Design review of a minibinder against an Hpt domain-containing protein

The target was an Hpt domain-containing protein from unclassified Maricaulis, and the sequence used may be a single domain of it.

Target sequence: MSDWTDKPEMDRTTIGVLRTAIGDVAFTEMRGKFVEDLQNLHQRYGEAVASGDTQAQRETAHALKGAAANIGLQKLAALAACLETETDLDAARAEMSSVFQSAISALEMDTA

Starting binder sequence: SPPLPEGLAIYLAAFAEFVEQADPEERERLEAARAMLEYLRDEGGYRPEEIPPIERALEAVREKLDQ

Co-folded model of the target and the binder:
Amino acid sequence: MSDWTDKPEMDRTTIGVLRTAIGDVAFTEMRGKFVEDLQNLHQRYGEAVASGDTQAQRETAHALKGAAANIGLQKLAALAACLETETDLDAARAEMSSVFQSAISALEMDTA
Amino acid sequence: SPPLPEGLAIYLAAFAEFVEQADPEERERLEAARAMLEYLRDEGGYRPEEIPPIERALEAVREKLDQ
């Protein structure tokens, strides 16, 4: 069983603590920047795979894992960790687009 | 000296802005910020070279709490 399969989409405790700390306005601005960063990283990971650049794959997966975790995307962060460590790699790559789309949709639906 | 991952930089910049502007009496918010940064440092899966900026952000929160 892959590490991300049973993870929830969102870590609502993390989001709540973050929103409490920095406030709703700053949180909303940060979330927008994270959506842009996540989209860029998703594209860059695909490019690194296509070019066979394993170092770029690991670096981009590391960045994706960190960004997802910081904004509370628990399932995406777990999948990205597998991309970084090359654990269950075929499954992680196969599910990446669907997990990514679901994560972005969850962020966009969690607006205040 | 490679730059930080952009997501980490975005995250730390938001905390720095909050801490700079925060009233030291906003103890609950400052404690939440401290807890988040401690978690990030200890459990975030960051590399050793990524830790010093997190620790600097954490020190800024701690200094504000000491005012």

All structures and binding effects described here are computed predictions, not experimental measurements.

Mutant 1. G45Y/Y46Q changed neighboring residues in the loop after the binder's second helix. In the parent (the best design so far, here the starting one), the G45 backbone hydrogen-bonded to target K65 and Y46 to target N70. Against the target, the pair made for a worse predicted binder and was dropped. Y45 lay against target G66 and hydrogen-bonded to N70 and the A67 backbone, while Q46 only grazed target H62. Binder M36 also reached target T14. The new tyrosine apparently did not fully replace the original loop contacts, though neither edit could be blamed individually.

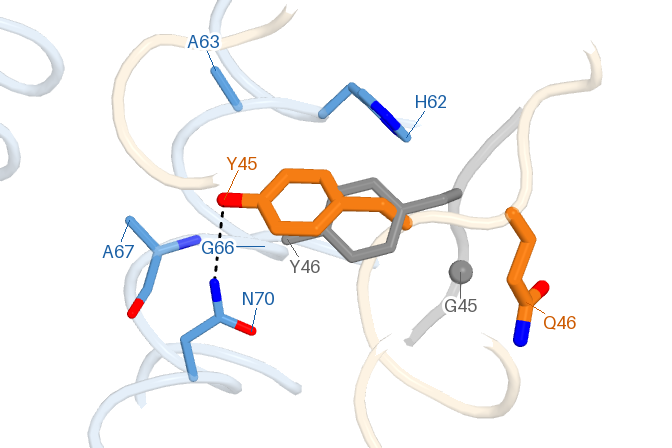
G45Y/Y46Q near target H62, A63, G66, A67 and N70, with the old binder laid onto the new pose, old side chains in gray, new ones in orange and target residues in blue. Each close-up shows one of several predicted models, with close polar atoms joined by dashes; the discussion ignores those that don't recur across predictions.

Mutant 2. Y39K replaced a second-helix tyrosine that had no stable contact with the target. The edit merited attention because it improved predicted binding, and this mutant became the parent. K39 made no stable contact either, while binder R29 lost its hydrogen bond to the target I22 backbone and binder A32 left target A21. The contacts did not explain the gain. Added positive charge near acidic target residues was one possible cause.

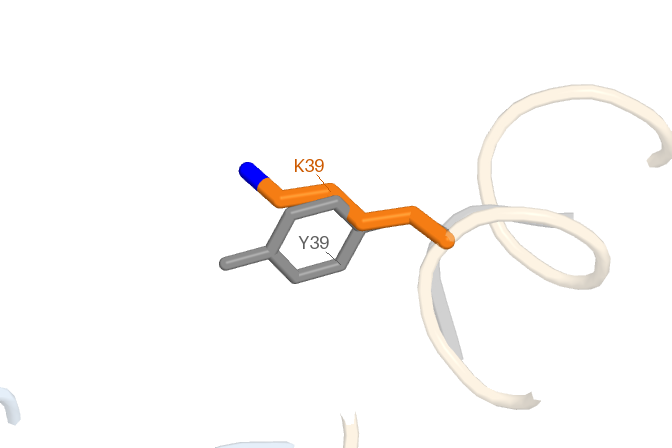
Y39K, with no target residue close enough to be drawn.

Mutant 3. F15A/G45N altered the first helix, where F15 packed against target L18 and I22, and the loop glycine whose backbone bonded to target K65. The pair fell far short of the parent in predicted binding and was discarded. A15 had no lasting contact, and N45 only brushed target H62 and K65. A new backbone hydrogen bond from binder G7 to target N70 did not make up the difference. Removing the ring probably left a hydrophobic gap, but the loop edit may also have contributed.

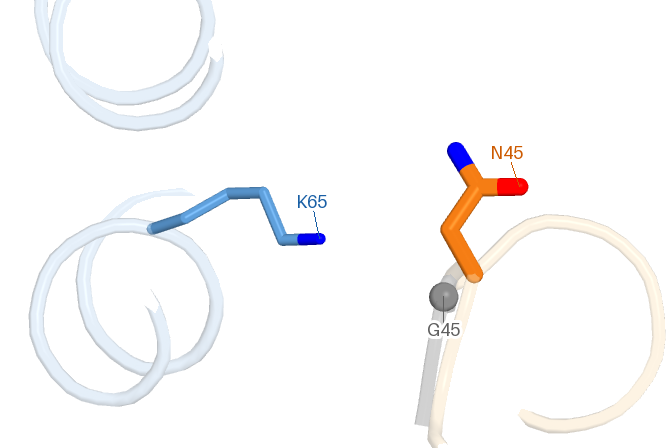
G45N beside target K65.

Mutant 4. Y46F removed just the hydroxyl from the loop tyrosine that hydrogen-bonded to target N70. When it was introduced, the modelled complex was much weaker, and the parent stayed. F46 rested on target G66 without the hydrogen bond, and binder P5 came away from target A63. The hydroxyl likely held the loop in place in a way the ring alone could not. This also fitted mutant 1, where a substitute bond from Y45 to N70 may have softened the loss.

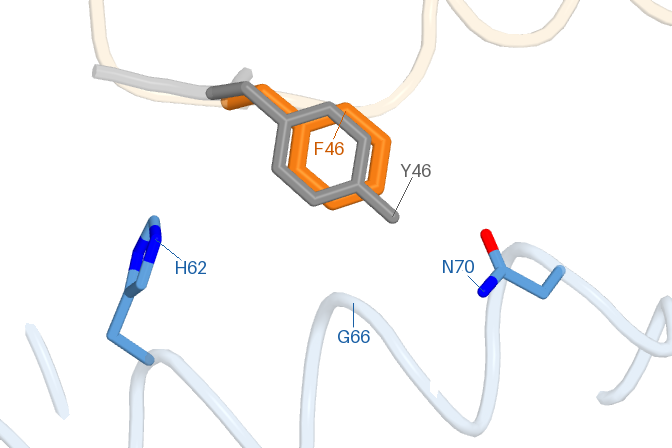
Y46F with target H62, G66 and N70.

Mutant 5. Y11H changed a first-helix residue that packed against target L18, F34 and N70. Predicted binding went sharply downward, and the edit was rejected. H11 kept L18 and N70 but no longer reached F34. On the binder's second helix, R29 traded the backbone of target T20 for that of I22, A32 regained target A21, and M36 met target T14. The smaller, more polar histidine probably filled this largely hydrophobic site too poorly for those gains to matter.

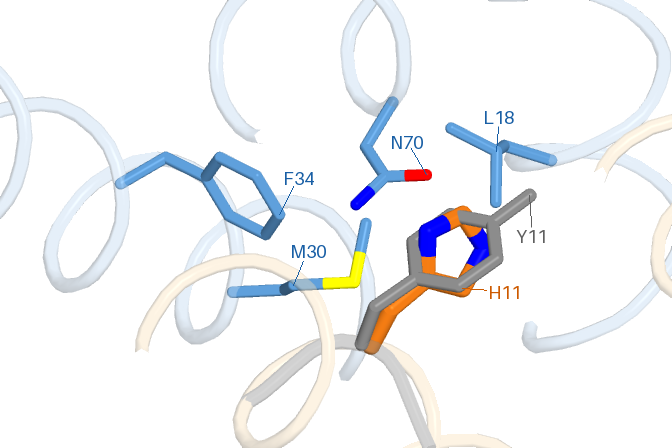
Y11H among target L18, M30, F34 and N70.

Mutant 6. F18D put an acid in place of the first-helix phenylalanine that lay against target A21 and I22. It made for a far worse predicted binder and was not kept. D18 touched only I22, and binder R29 lost its bond to the target T20 backbone. A carboxylate is costly to strip of water, and these nonpolar side chains offered nothing in return, which probably accounted for much of the drop.

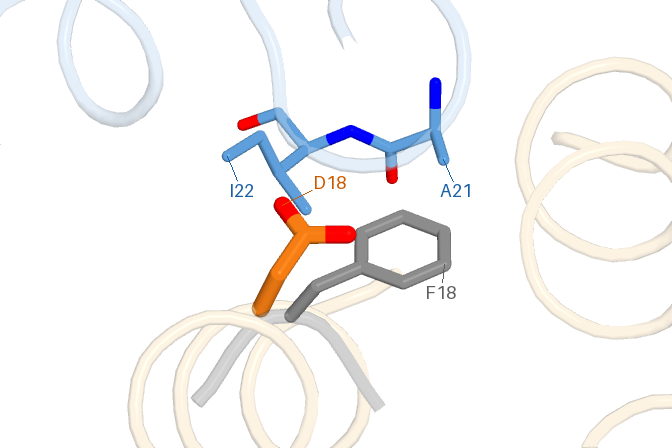
F18D next to target A21 and I22.

Mutant 7. R29S shortened the second-helix arginine that packed on target A21 and hydrogen-bonded to the backbone of T20 and A21. The edit was notable because it severely impaired predicted binding, so the parent was retained. S29 scarcely reached either residue. Arginine can donate hydrogen bonds to the exposed carbonyls at the end of a helix, where target T20 and A21 sat, and serine was presumably too short to do so.

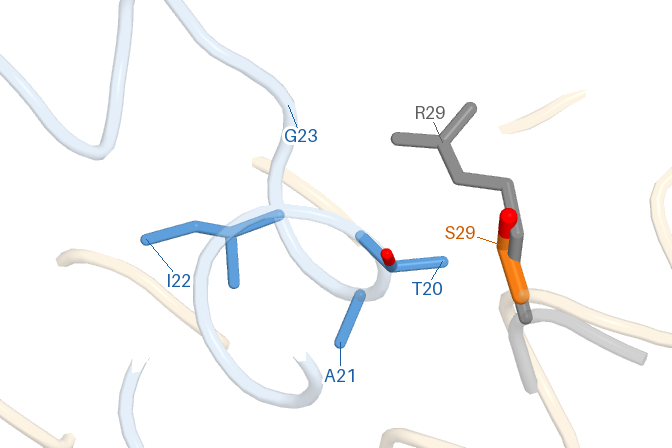
R29S with target T20, A21, I22 and G23.

Mutant 8. R29E/Y46F combined a charge reversal at the arginine bonded to target T20 and A21 with removal of the hydroxyl bonded to target N70. In the predictions it underperformed the parent by a wide margin and was set aside. The model could not place the binder reliably, so no new contacts could be read. Glutamate should suit backbone carbonyls poorly, but Y46F was already very damaging alone, leaving the share due to R29E unknown.

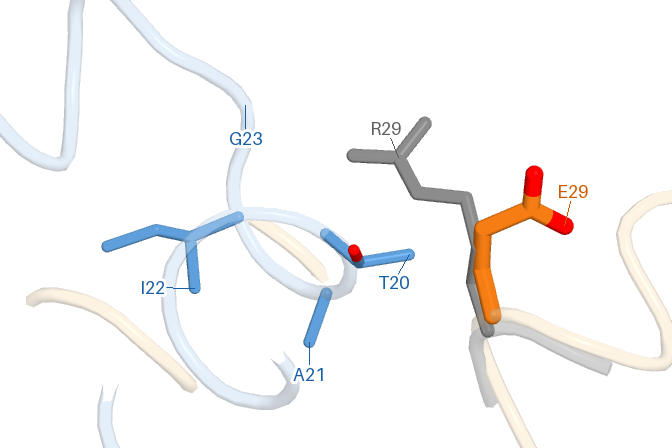
R29E with target T20, A21, I22 and G23.

Mutant 9. P5Q/I10A changed the proline in the binder's opening loop, which sat on target A63, and the first-helix isoleucine that packed against target K33 and F34. With these edits the complex was predicted to be much weaker, and neither was carried forward. Q5 found no steady partner, and A10 only grazed target M30. Binder R47 lost its salt bridge to target E59, while binder L40 gained contact with target N70. Lost nonpolar packing was the likely cause, though its split between the positions was unresolved.

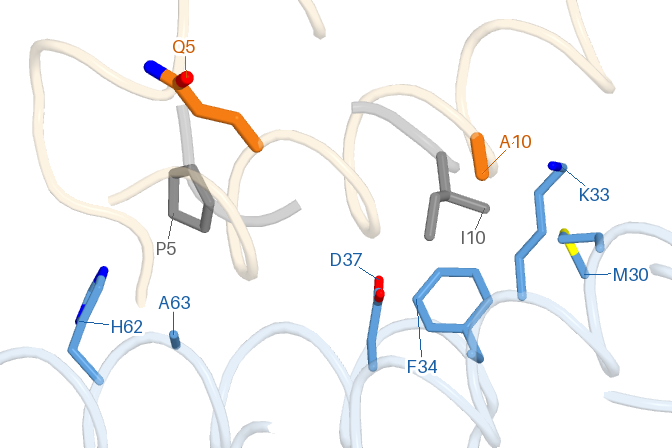
P5Q/I10A with target M30, K33, F34, D37, H62 and A63.

Mutant 10. F18N placed a neutral amide where the binder's phenylalanine contacted target A21 and I22. The predicted direction of binding was downward, and the parent stood. Like aspartate, N18 touched only I22, and binder R29 again lost the target T20 backbone. Other binder residues picked up packing: Y11 on target M30, F15 on A21 and A32 on T20. The penalty was smaller than for F18D, suggesting that this patch disfavored polar groups and a negative charge still more.

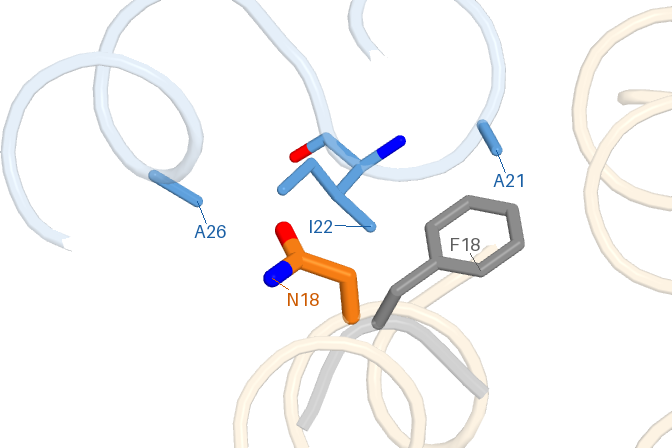
F18N near target A21, I22 and A26.

Mutant 11. L8I/G44R edited residues at the fringe of the interface: first-helix L8 barely reached target N70, and loop G44 barely reached target K65. Together the edits made for a much worse predicted binder and were dropped. I8 remained marginal, R44 skimmed target K65, A69 and N70, and binder Y46 added packing on target G66. These contacts did not account for the loss. The loop may have needed glycine's flexibility, or the branched isoleucine may have strained the helix.

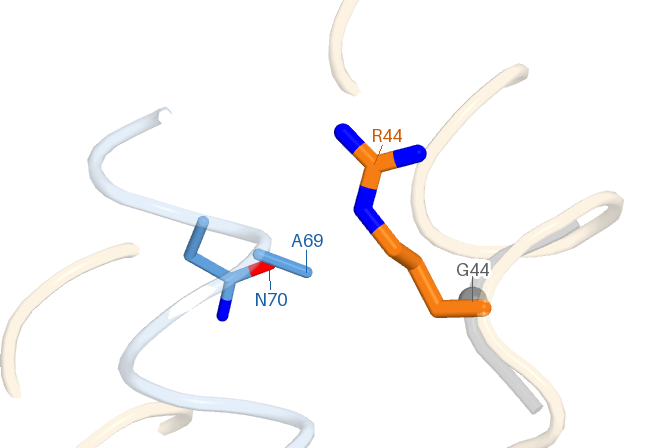
G44R near target A69 and N70.

Mutant 12. G7I/A33Q enlarged the first-helix glycine whose backbone hydrogen-bonded to target D37, and a second-helix alanine that only just touched target A21. The pair stood out for greatly impairing predicted binding, and the parent was unchanged. No trustworthy binding pose emerged. Glycine probably let the helix approach the target more closely than isoleucine would allow, although A33Q was never tested separately.

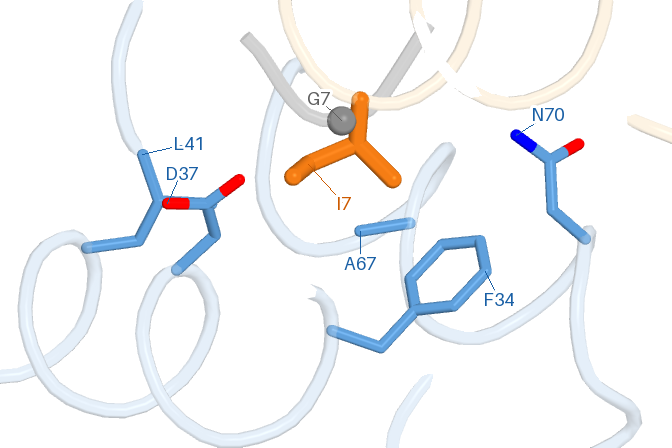
G7I with target F34, D37, L41, A67 and N70.

Mutant 13. F15L/Y46F replaced the ring packed on target L18 and I22 and removed the hydroxyl bonded to target N70. Its predicted standing was far below the parent's, and it was discarded. L15 made only glancing contact with L18 and I22. As in mutant 4, F46 lay on target G66 and binder P5 left target A63. Binder G7 and L40 gained contacts with target N70, and binder K39 formed a salt bridge with target D11. Leucine seemed to fit position 15 loosely, but Y46F alone could have explained the result.

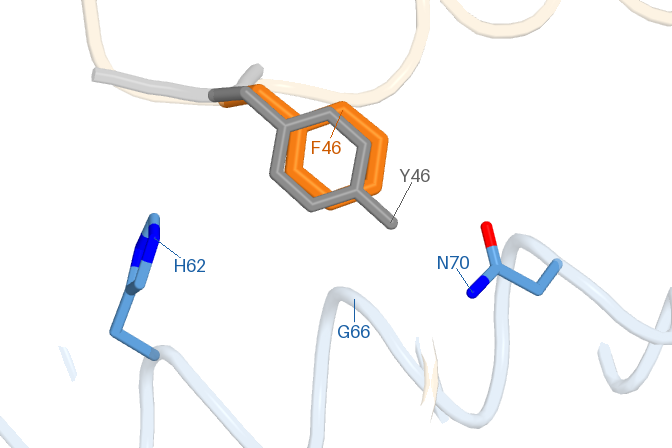
Y46F with target H62, G66 and N70.

Mutant 14. I10P/Y11H changed adjacent first-helix residues, with I10 packed on target K33 and F34 and Y11 on target L18, F34 and N70. Once both edits were in, the computed complex was far weaker, and they were rejected. The binder's position was too uncertain to assign contacts. Proline lacks the backbone NH that a helix needs and may have distorted this one, on top of the harm already seen with Y11H.

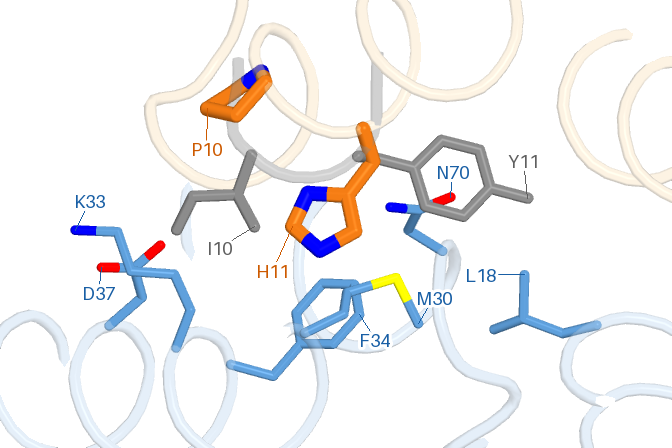
I10P/Y11H with target L18, M30, K33, F34, D37 and N70.

Mutant 15. M36I swapped the second-helix methionine that packed against target V17 and L18. Predicted binding showed no clear movement either way, so the parent kept its methionine. I36 covered the same residues, and binder Y11 added contact with target M30. The site appeared to accept either hydrophobic side chain despite their different shapes.

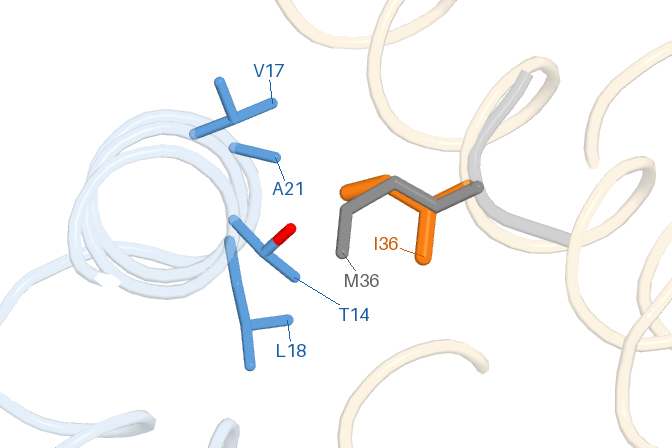
M36I with target T14, V17, L18 and A21.

Mutant 16. E6R/F18L changed both ends of the first helix, where E6 lay against target D37 and F18 against target A21 and I22. The combination made for a better predicted binder and became the parent. R6 still packed on D37, without a defined salt bridge, while binder L18 kept A21 and released I22. Binder Y11 gained target M30, and binder R29 lost its bond to target T20, so that bond's loss was unlikely to explain the F18D and F18N results by itself. Arginine plausibly relieved repulsion from target E36 and D37 while leucine kept position 18 nonpolar, but neither edit could be credited alone.

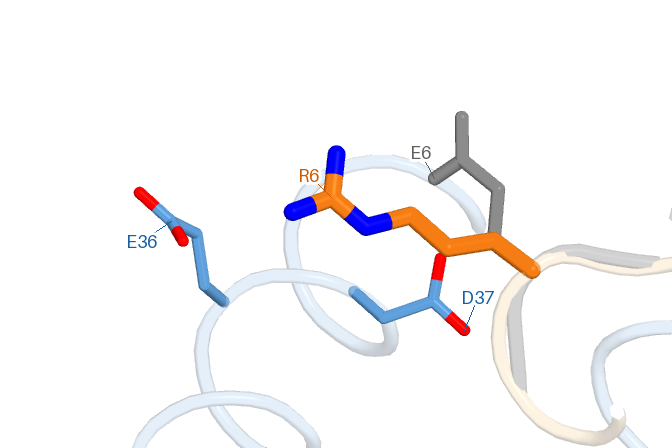
E6R beside target E36 and D37.

Mutant 17. P5K replaced the loop proline resting on target A63. The edit deserved note because it badly impaired predicted binding, and it was not adopted. K5 made no lasting contact, and the binder shifted on the target. Like glutamine in mutant 9, lysine is flexible and polar, so proline's rigidity and compact nonpolar ring probably helped seat this end of the binder.

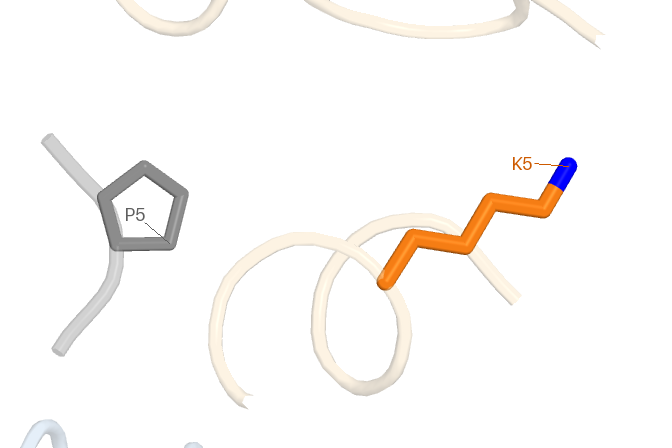
P5K with the old binder laid onto the new pose and no target residue close enough to be drawn.

The best design overall was mutant 16, carrying E6R/F18L/Y39K. It was predicted to bind far better than the starting design, and its interface was modelled with confidence.

Final binder sequence: SPPLPRGLAIYLAAFAELVEQADPEERERLEAARAMLEKLRDEGGYRPEEIPPIERALEAVREKLDQ

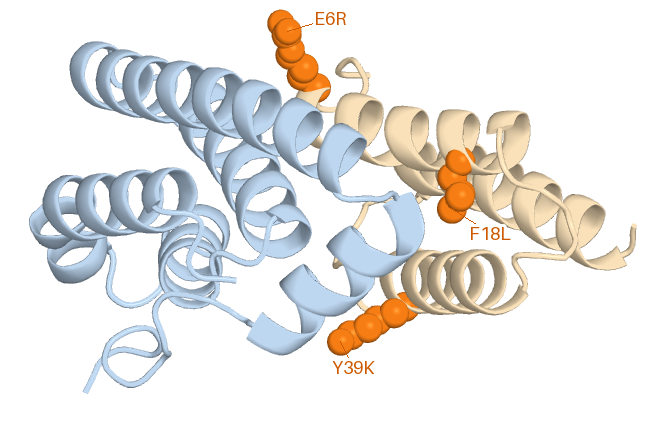
The whole final complex, with the target in pale blue, the binder in pale orange and side chains that differ from the start as orange spheres.

The predictions favored a first helix that covered the target's hydrophobic surface: binder I10 on K33 and F34, a large aromatic Y11 on L18, M30, F34 and N70, A14 on I22, and F15 on L18. Binder position 18 favored a nonpolar side chain against target A21, and position 36 took methionine or isoleucine against target V17 and L18. Around this core, the model preferred P5 on target A63, the long hydrogen-bond donor R29 at the target A21 backbone, and the Y46 hydroxyl on target N70. Binder R47, salt-bridged to target E59 and E84, and binder E50, hydrogen-bonded to target H62, were part of the interface but were never varied. Lysine at binder position 39 helped for unclear reasons, and arginine at position 6 suited the acidic target D37 but was tested only alongside F18L.

The predictions argued against losing binder P5 or the Y46 hydroxyl, shortening R29, putting histidine at position 11, and placing a polar or especially an acidic residue at position 18. On the weaker evidence of paired edits, they also favored keeping the bulk of I10 and F15, keeping proline out of the first helix, and leaving G7, G44 and G45 as glycines.